The target is an alcohol dehydrogenase catalytic domain-containing protein from an unclassified Microbacterium, possibly one domain of it: MARAIVYTEFGSPDVLHLIEVPDPIALNGEAVVRIEAAGVNPIDAKLRSAKRPSPPITEPRGVGFDGAGVIESLGDDVEAFAVGDRVAIRDTVGTYASLLAVPVEMLVALP

The starting binder is a nanobody, numbered sequentially along its chain: DVQLQASGGGSVQAGGSLRLSCVASQNISNLYSVGWYRQVPGSQRERVALIANGRILYAGSVEGRFTISRDNAKNSIYLQMNNLKPEDSAVYYCRARGILYYWGQGTQVTVSS

Here is the predicted structure of the unmutated complex.
Amino acid sequence: MARAIVYTEFGSPDVLHLIEVPDPIALNGEAVVRIEAAGVNPIDAKLRSAKRPSPPITEPRGVGFDGAGVIESLGDDVEAFAVGDRVAIRDTVGTYASLLAVPVEMLVALP
Amino acid sequence: DVQLQASGGGSVQAGGSLRLSCVASQNISNLYSVGWYRQVPGSQRERVALIANGRILYAGSVEGRFTISRDNAKNSIYLQMNNLKPEDSAVYYCRARGILYYWGQGTQVTVSS
Repeated sequence: MARAIVYTEFGSPDVLHLIEVPDPIALNGEAVVRIEAAGVNPIDAKLRSAKRPSPPITEPRGVGFDGAGVIESLGDDVEAFAVGDRVAIRDTVGTYASLLAVPVEMLVALP
Repeated sequence: DVQLQASGGGSVQAGGSLRLSCVASQNISNLYSVGWYRQVPGSQRERVALIANGRILYAGSVEGRFTISRDNAKNSIYLQMNNLKPEDSAVYYCRARGILYYWGQGTQVTVSS
């Protein structure tokens, strides 16, 4: 089971909590990244606090727009990356999670 | 719980066009991504087109021929497929993704030469 930080109601940081979710699976052209670090962005707090108008919450909402980690698995037809590669994740939501499946176009190799 | 209903599949001759539609049971504008995937028997589902965090991504095999779009007011996602080829024959699925993954049922596209 993967883990993710979510909120199910608008509010202060106290509304954040950890849930277990099914392990993501990399489909063709995707990678599963074991996330080691996630960025902090002001928009996360504005959405969580409802300072920025948002639709009503009807399902758990995740946080995080940037991350970095290690590729744990690959779907078919991925040639630019290998399992164990260190990567940054860009232009993706939900990076406050232990595992995230992303299109490889959202990955940047790290030394 | 988000439910997705895909439609618009059918049979066409090579060079033809189809437009796929996917209607969500509720507002999905706050989800991380929406897109179309396809699958032939014996293979993984492959991403065909995706809208994610302001970016639009296409599989190389369909770029220039397929266009994904969305209409948030109608909770709908579309795939316009032009210049269809026999290799495009597959079951097409729409997906909406947040923390959880929501799949539509498939719609069959068959392209004859």

On the target, the site spans a loop around L27 and N28, a loop from P55 to G62, the stretch from D91 to V93, and nearby strand and helix residues such as V21, P103 and M106. All structures and binding effects described here are inferred by computation, not observed. Each trial mutates the template, the best design so far, and only an improvement replaces it.

Trial 1 changes Y to F at position 32 in CDR1 and R to Q at position 55 in CDR2. Y32 hydrogen-bonds to the target's G62 backbone, and R55 forms a salt bridge with target D91. Following these mutations, the binder is predicted to bind about as strongly as before. Both polar links vanish, but F32 lies against target T92, V93 and P103, which may compensate.

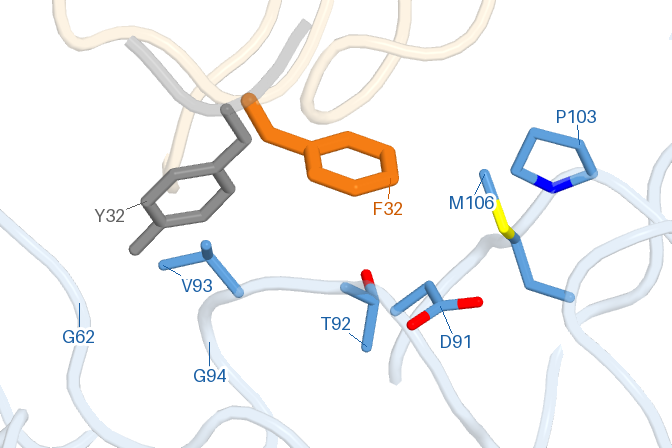
Y to F at position 32 near target G62, V93 and P103, with the old side chain gray, the new one orange and target residues blue. Each close-up shows one of several predicted models, with close polar atoms joined by dashes; some don't hold up in repeat predictions, and the text doesn't count them.

Trial 2 changes S to F at position 29 in CDR1 and Y to W at position 101 in CDR3. S29 grazes target P55, and Y101 grazes target P24 and A101. Once these mutations are made, the modelled interaction is essentially preserved. W101 rests on target P24 while F29 finds no lasting partner, so extra bulk at these edges appears to add little.

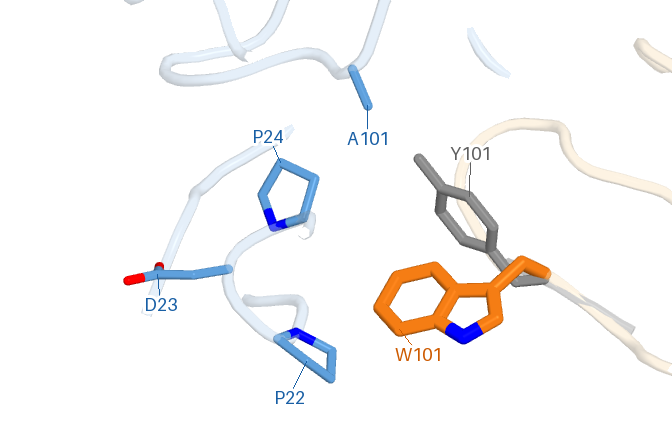
Y to W at position 101, near target P24 and A101.

Trial 3 changes N to G at position 30 in CDR1 and A to V at position 52 in CDR2. N30 leans on target R61, while A52 hardly reaches target M106. The variant's predicted binding parallels the template's. V52 meets the methionine and G30 largely lets go of the arginine, so gain and loss may cancel.

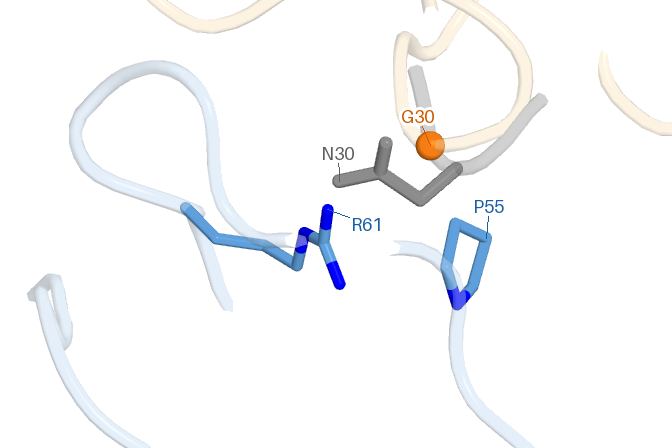
N to G at position 30, near target P55 and R61.

Trial 4 changes N to L at position 53 in CDR2 and Y to N at position 102 in CDR3. N53 hydrogen-bonds to the target's D91 backbone, and Y102 to target E59. With these mutations, the binder is expected to bind more weakly. L53 touches target F65, D91 and T92, but its side chain cannot hydrogen-bond, and the short N102 scarcely reaches target E59. The new contacts apparently do not repay the lost bonds.

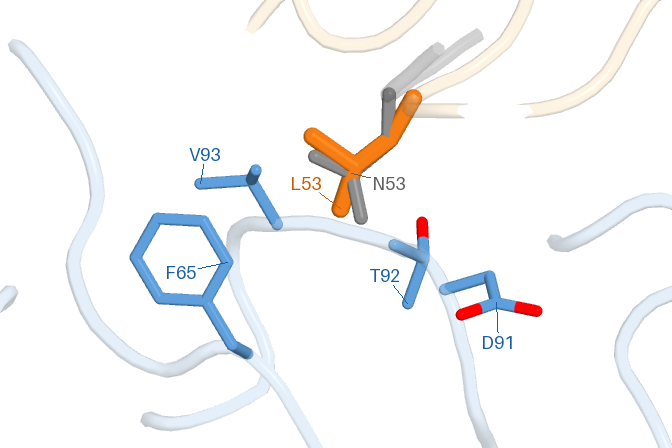
N to L at position 53, near target F65, D91 and T92.

Trial 5 changes Y to W at position 32 and Y to K at position 102, replacing the tyrosines bonded to target G62 and E59. After these changes, the computed interaction is about the same. W32 covers target G62, V93 and G94, while K102 forms no salt bridge with the glutamate. Neither tyrosine's hydrogen bond seems indispensable.

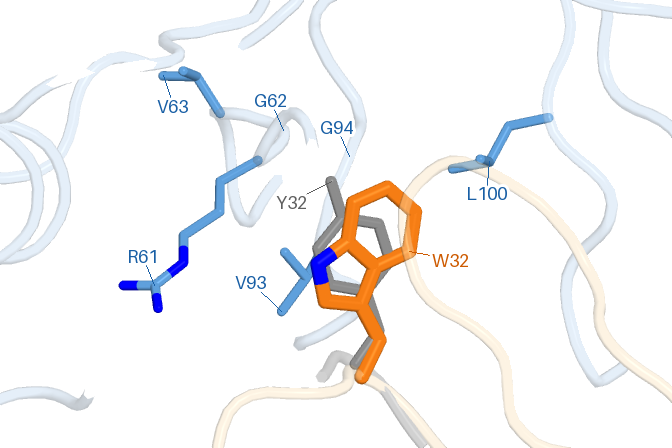
Y to W at position 32, near target G62, V93 and G94.

Trial 6 changes Q to E at position 26 in CDR1 and R to H at position 55. Q26 hydrogen-bonds to target T58, and R55 touches target D91 and M106, close to the like-charged target R90. This variant is predicted to match the template. E26 keeps the bond to the threonine and H55 hydrogen-bonds to the aspartate, so the replacements probably do much the same work.

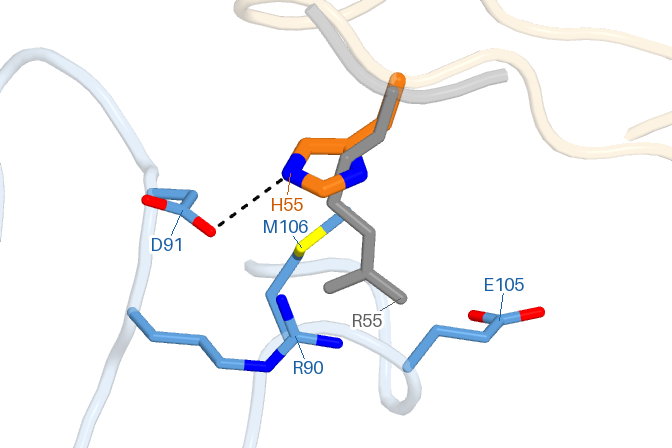
R to H at position 55, near target R90, D91 and M106.

Trial 7 changes R to S at position 97 in CDR3 and Y to F at position 101. Both old residues lie loosely beside target A101. Following these mutations, predicted binding is weaker. Neither replacement holds a contact, and the binder's framework residues Q44 and R45 lose hydrogen bonds to target D76 and N28. The small local losses alone do not explain the result.

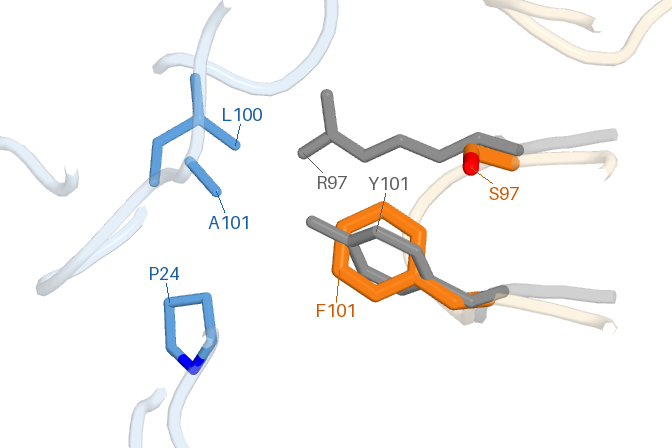
R to S at position 97 and Y to F at position 101, near target P24, L100 and A101.

Trial 8 changes L to F at position 57 in CDR2 and I to V at position 99 in CDR3. L57 rests on target P103 and E105, and I99 on target V6 and G62. Once these mutations are made, the modelled interaction is strengthened, and the variant becomes the template. F57 spans target E105 and M106, and V99 contacts target V6 and R61. The binder's L50 now meets target P103, and its R95 meets target L27. A broad ring may suit the helix surface, though either mutation could account for the gain.

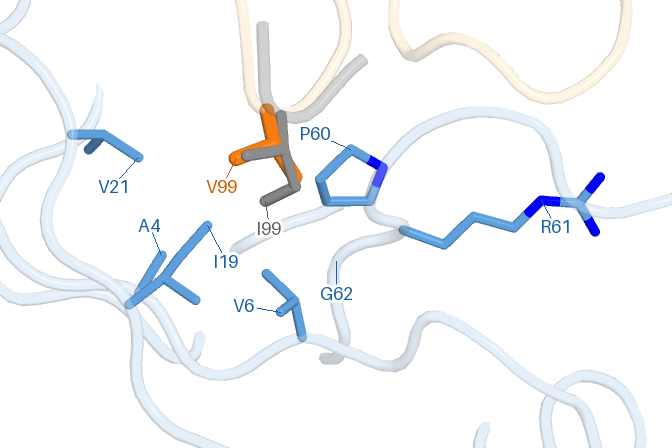
I to V at position 99, near target V6, R61 and G62.

Trial 9 changes L to F at position 31 in CDR1 and R to L at position 97. L31 lies against target E59, and in this template R97 hydrogen-bonds to the target's A101 backbone. The variant is predicted to underperform the template. F31 has no lasting contact and L97 only brushes the alanine, so the likely cause is that both positions lose their hold.

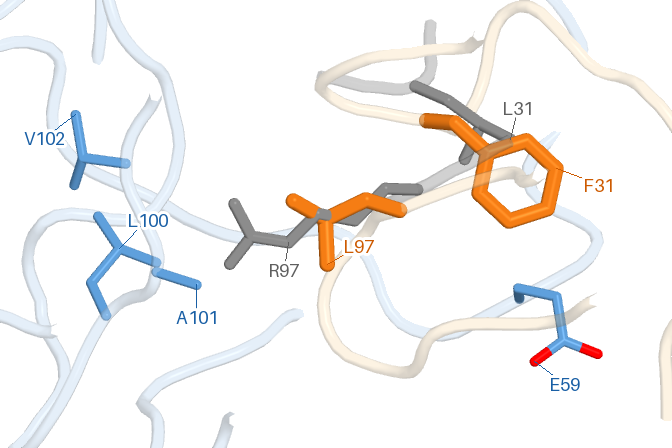
R to L at position 97 and L to F at position 31, near target A101 and E59.

Trial 10 changes R to G at position 97 and Y to H at position 101, residues that touch target A101 and P24 respectively. With these mutations, the binder is expected to bind far more weakly. Both positions disengage, and the binder's R95 leaves target L27. Glycine's flexibility may loosen CDR3, although its effect is not isolated.

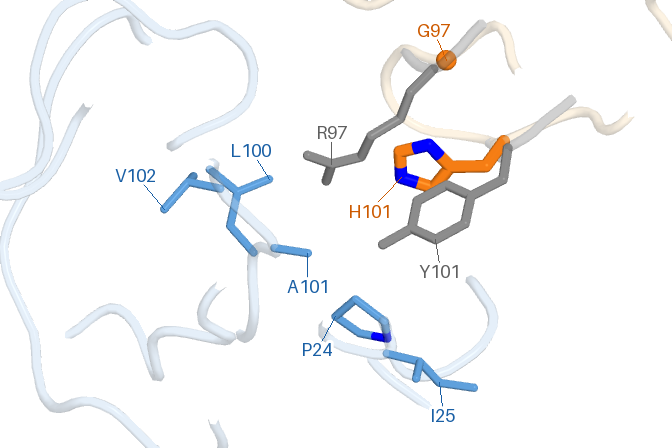
R to G at position 97 and Y to H at position 101, near target P24 and A101.

Trial 11 changes N to Q at position 53 and V to S at position 99. N53 bonds to the target's D91 backbone, and V99 sits against target V6 and R61. After these changes, the computed interaction is severely undermined. The longer Q53 loses the bond, while S99 trades its nonpolar contacts for hydrogen bonds to target E59 and P60. Such bonds must compete with water and may be a poor exchange for covering the target's valine.

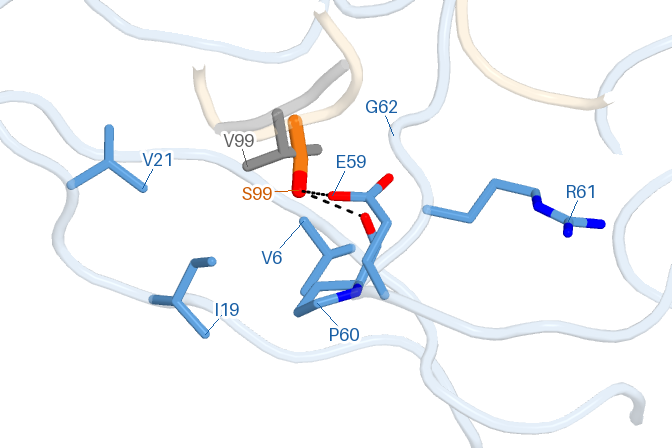
V to S at position 99, near target V6, E59 and P60.

Trial 12 changes N to H at position 30 and R to S at position 97. N30 now bonds to target E59 and touches target R61, while R97 bonds to target A101. The variant's predicted binding is on a par with the template's. H30 reproduces the asparagine's contacts, and S97 makes none. The arginine's bond therefore seems dispensable in this combination.

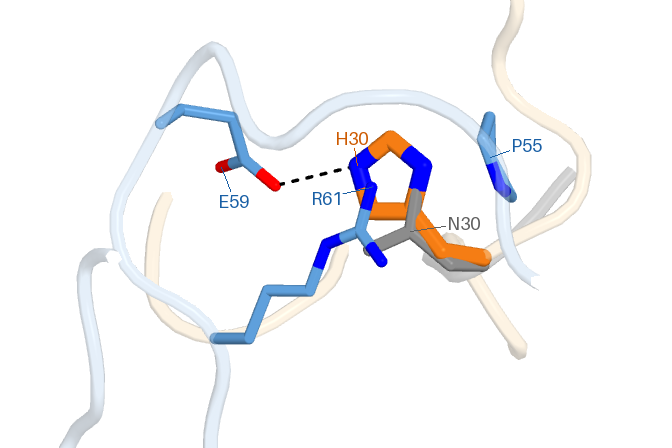
N to H at position 30, near target E59 and R61.

Trial 13 changes F to H at position 57 and Y to L at position 102. F57 covers target E105 and M106, whereas Y102 now only skims target E59. Following these mutations, the binder is predicted to bind more weakly. L102 is just as loosely engaged, but H57 largely loses the helix, and the binder's N53 loses its bond to target D91. The smaller, more polar ring is the likelier cause.

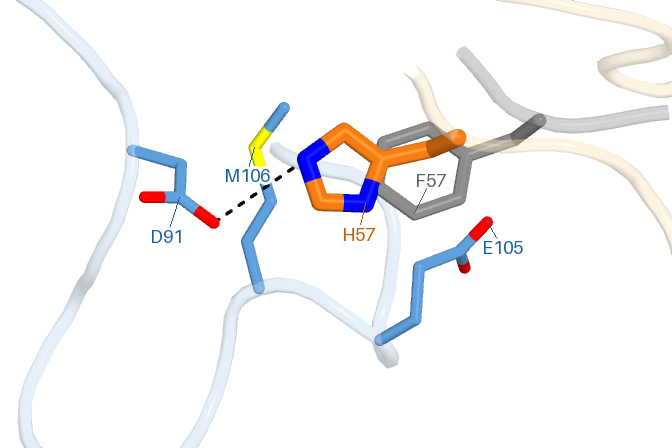
F to H at position 57, near target E105 and M106.

Trial 14 changes N to S at position 30 and A to Y at position 52. N30 contacts target E59 and R61, and A52 falls almost short of target M106. Once these mutations are made, the modelled interaction is stronger, and both pass into the template. S30 settles against target P55. Y52 lies across target T92, P103 and M106 and hydrogen-bonds to the threonine. It plausibly fills space that alanine leaves open, though the serine may also contribute.

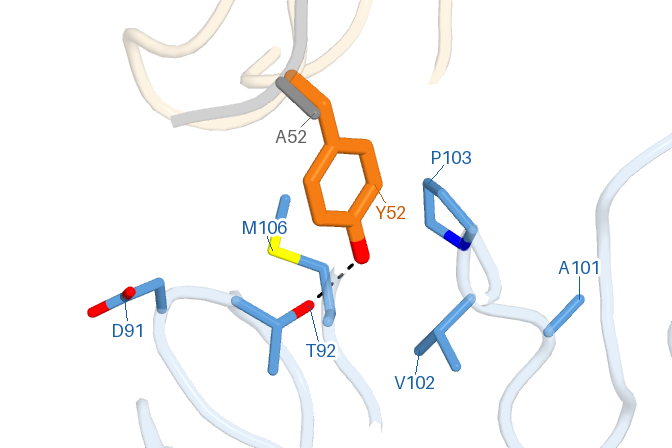
A to Y at position 52, near target T92, P103 and M106.

Trial 15 changes L to K at position 31 and Y to F at position 32. L31 touches target E59, and Y32 now hydrogen-bonds to the target's V93 backbone. This variant's expected binding falls below the template's. K31 turns to target L47, F32 shifts to target E59, and the binder's Y52 loses its bond to target T92. Since F32 is tolerated in trial 1, the lysine or the changed surroundings may be responsible.

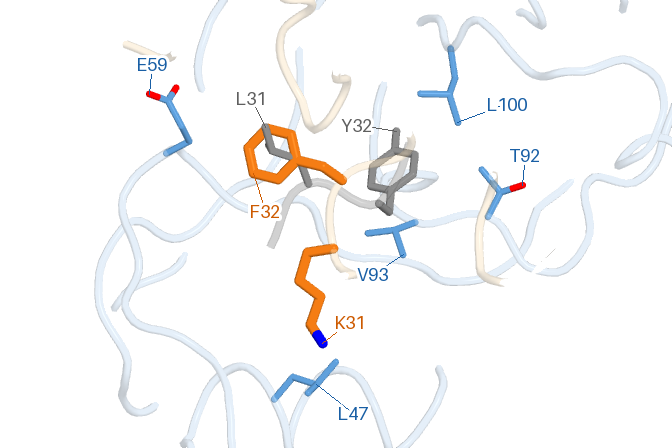
L to K at position 31 and Y to F at position 32, near target L47, E59 and V93.

Trial 16 changes F to Y at position 57 and R to F at position 95 in CDR3. F57 rests on target E105 and M106, while R95 touches target L27 and forms a salt bridge with target E30. With these mutations, predicted binding is weaker. Y57 keeps the helix contacts, and F95 keeps the leucine but cannot pair with the glutamate. That loss may matter, even though the binder's R97 takes over the salt bridge.

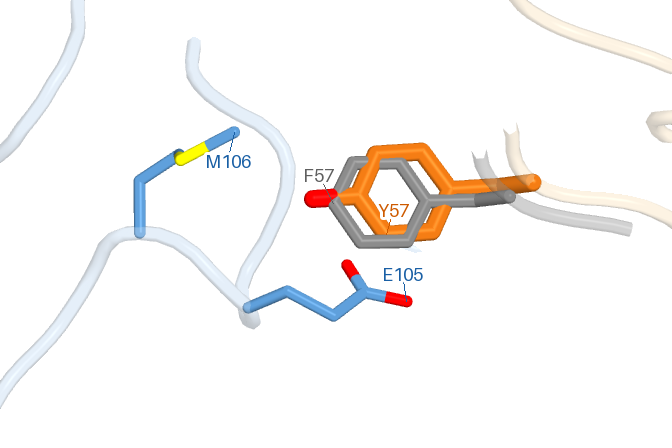
F to Y at position 57, near target E105 and M106.

Trial 17 changes S to D at position 29 and F to V at position 57. S29 now touches target P55, and F57 spans target E105 and M106. After these changes, the computed interaction is undermined. D29 stays on the proline, but V57 no longer reaches the methionine. Valine is probably too short, although the added negative charge could also cost something.

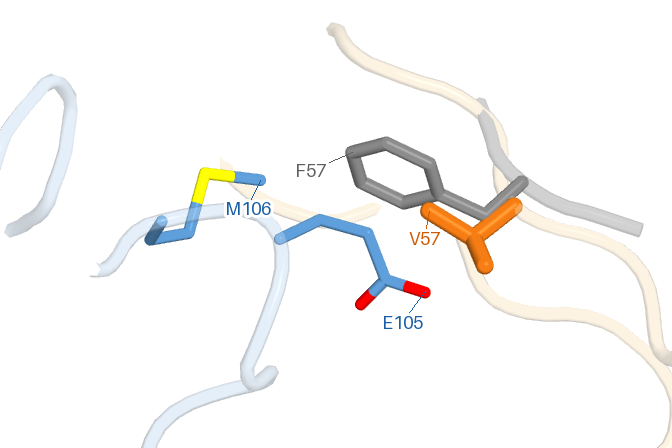
F to V at position 57, near target E105 and M106.

Trial 18 changes L to F at position 31 and Y to L at position 52. L31 contacts target E59, and Y52 bridges target T92, P103 and M106. The variant is predicted to underperform the template. F31 again finds no partner, and L52 retains only the methionine. Leucine lacks tyrosine's reach and hydroxyl, which may explain part of the decline.

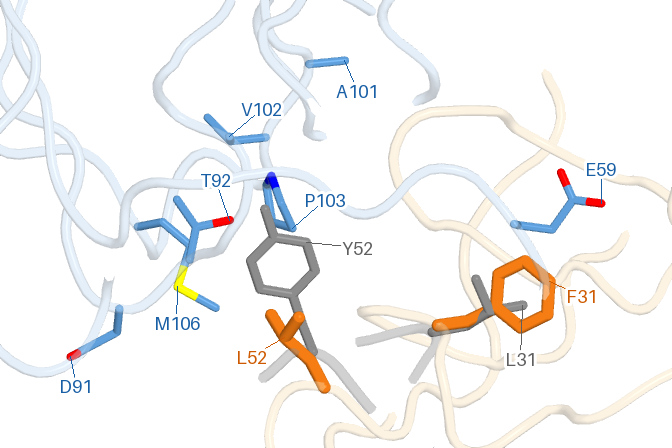
Y to L at position 52 and L to F at position 31, near target T92, M106 and E59.

Trial 19 changes L to F at position 100 in CDR3 and Y to H at position 101. The binder's L100 rests on target V21, and its Y101 only grazes target P24 and A101. Following these mutations, the binder is predicted to bind more strongly, and the variant becomes the template. F100 reaches both V21 and P60 on the target, while H101 has no lasting contact. The wider nonpolar contact is the likelier source of the gain. Histidine's presence here also points toward the glycine as the larger problem in trial 10.

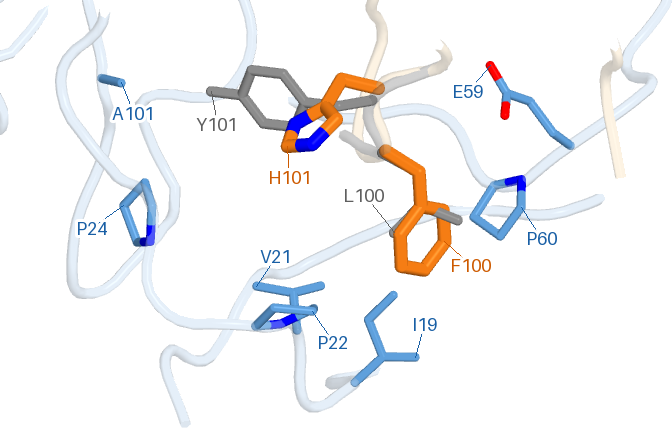
L to F at position 100 and Y to H at position 101, near target V21, P24 and P60.

The best design carries S30, Y52, F57, V99, F100 and H101, and its predicted binding is far better than that of the starting nanobody: DVQLQASGGGSVQAGGSLRLSCVASQNISSLYSVGWYRQVPGSQRERVALIYNGRIFYAGSVEGRFTISRDNAKNSIYLQMNNLKPEDSAVYYCRARGVFHYWGQGTQVTVSS

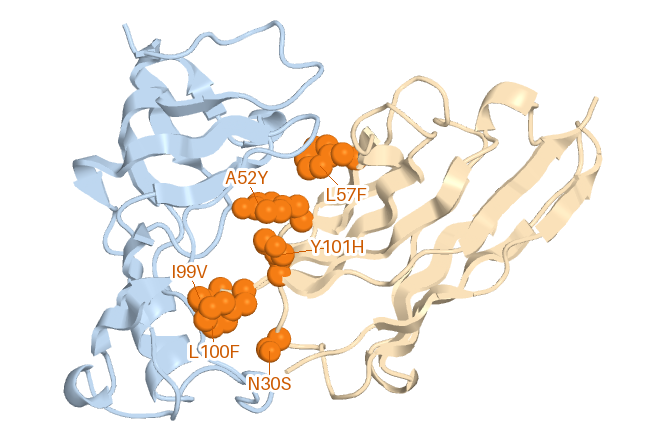
The final complex, with the target pale blue, the binder pale orange and side chains that differ from the start as orange spheres.

Against this target, the predictions favor covering two largely nonpolar patches. On the target's T92, P103, E105 and M106, they favor large aromatics from CDR2: tyrosine at position 52, whose hydroxyl reaches the threonine, and phenylalanine at 57. On the target's V6, V21 and P60, they favor hydrophobic CDR3 residues, with valine at 99 and phenylalanine at 100.

Around these patches, they favor keeping the binder's L31 against target E59, its N53 bonded to the target's D91 backbone, and its R95 paired with target E30. Binder positions 30, 55 and 101 appear more permissive. Because every trial pairs two mutations, these assignments remain inferences. The predictions argue against smaller side chains in place of the aromatics at 52 and 57, phenylalanine or lysine at 31, and especially the combinations that include glycine at 97 or serine at 99.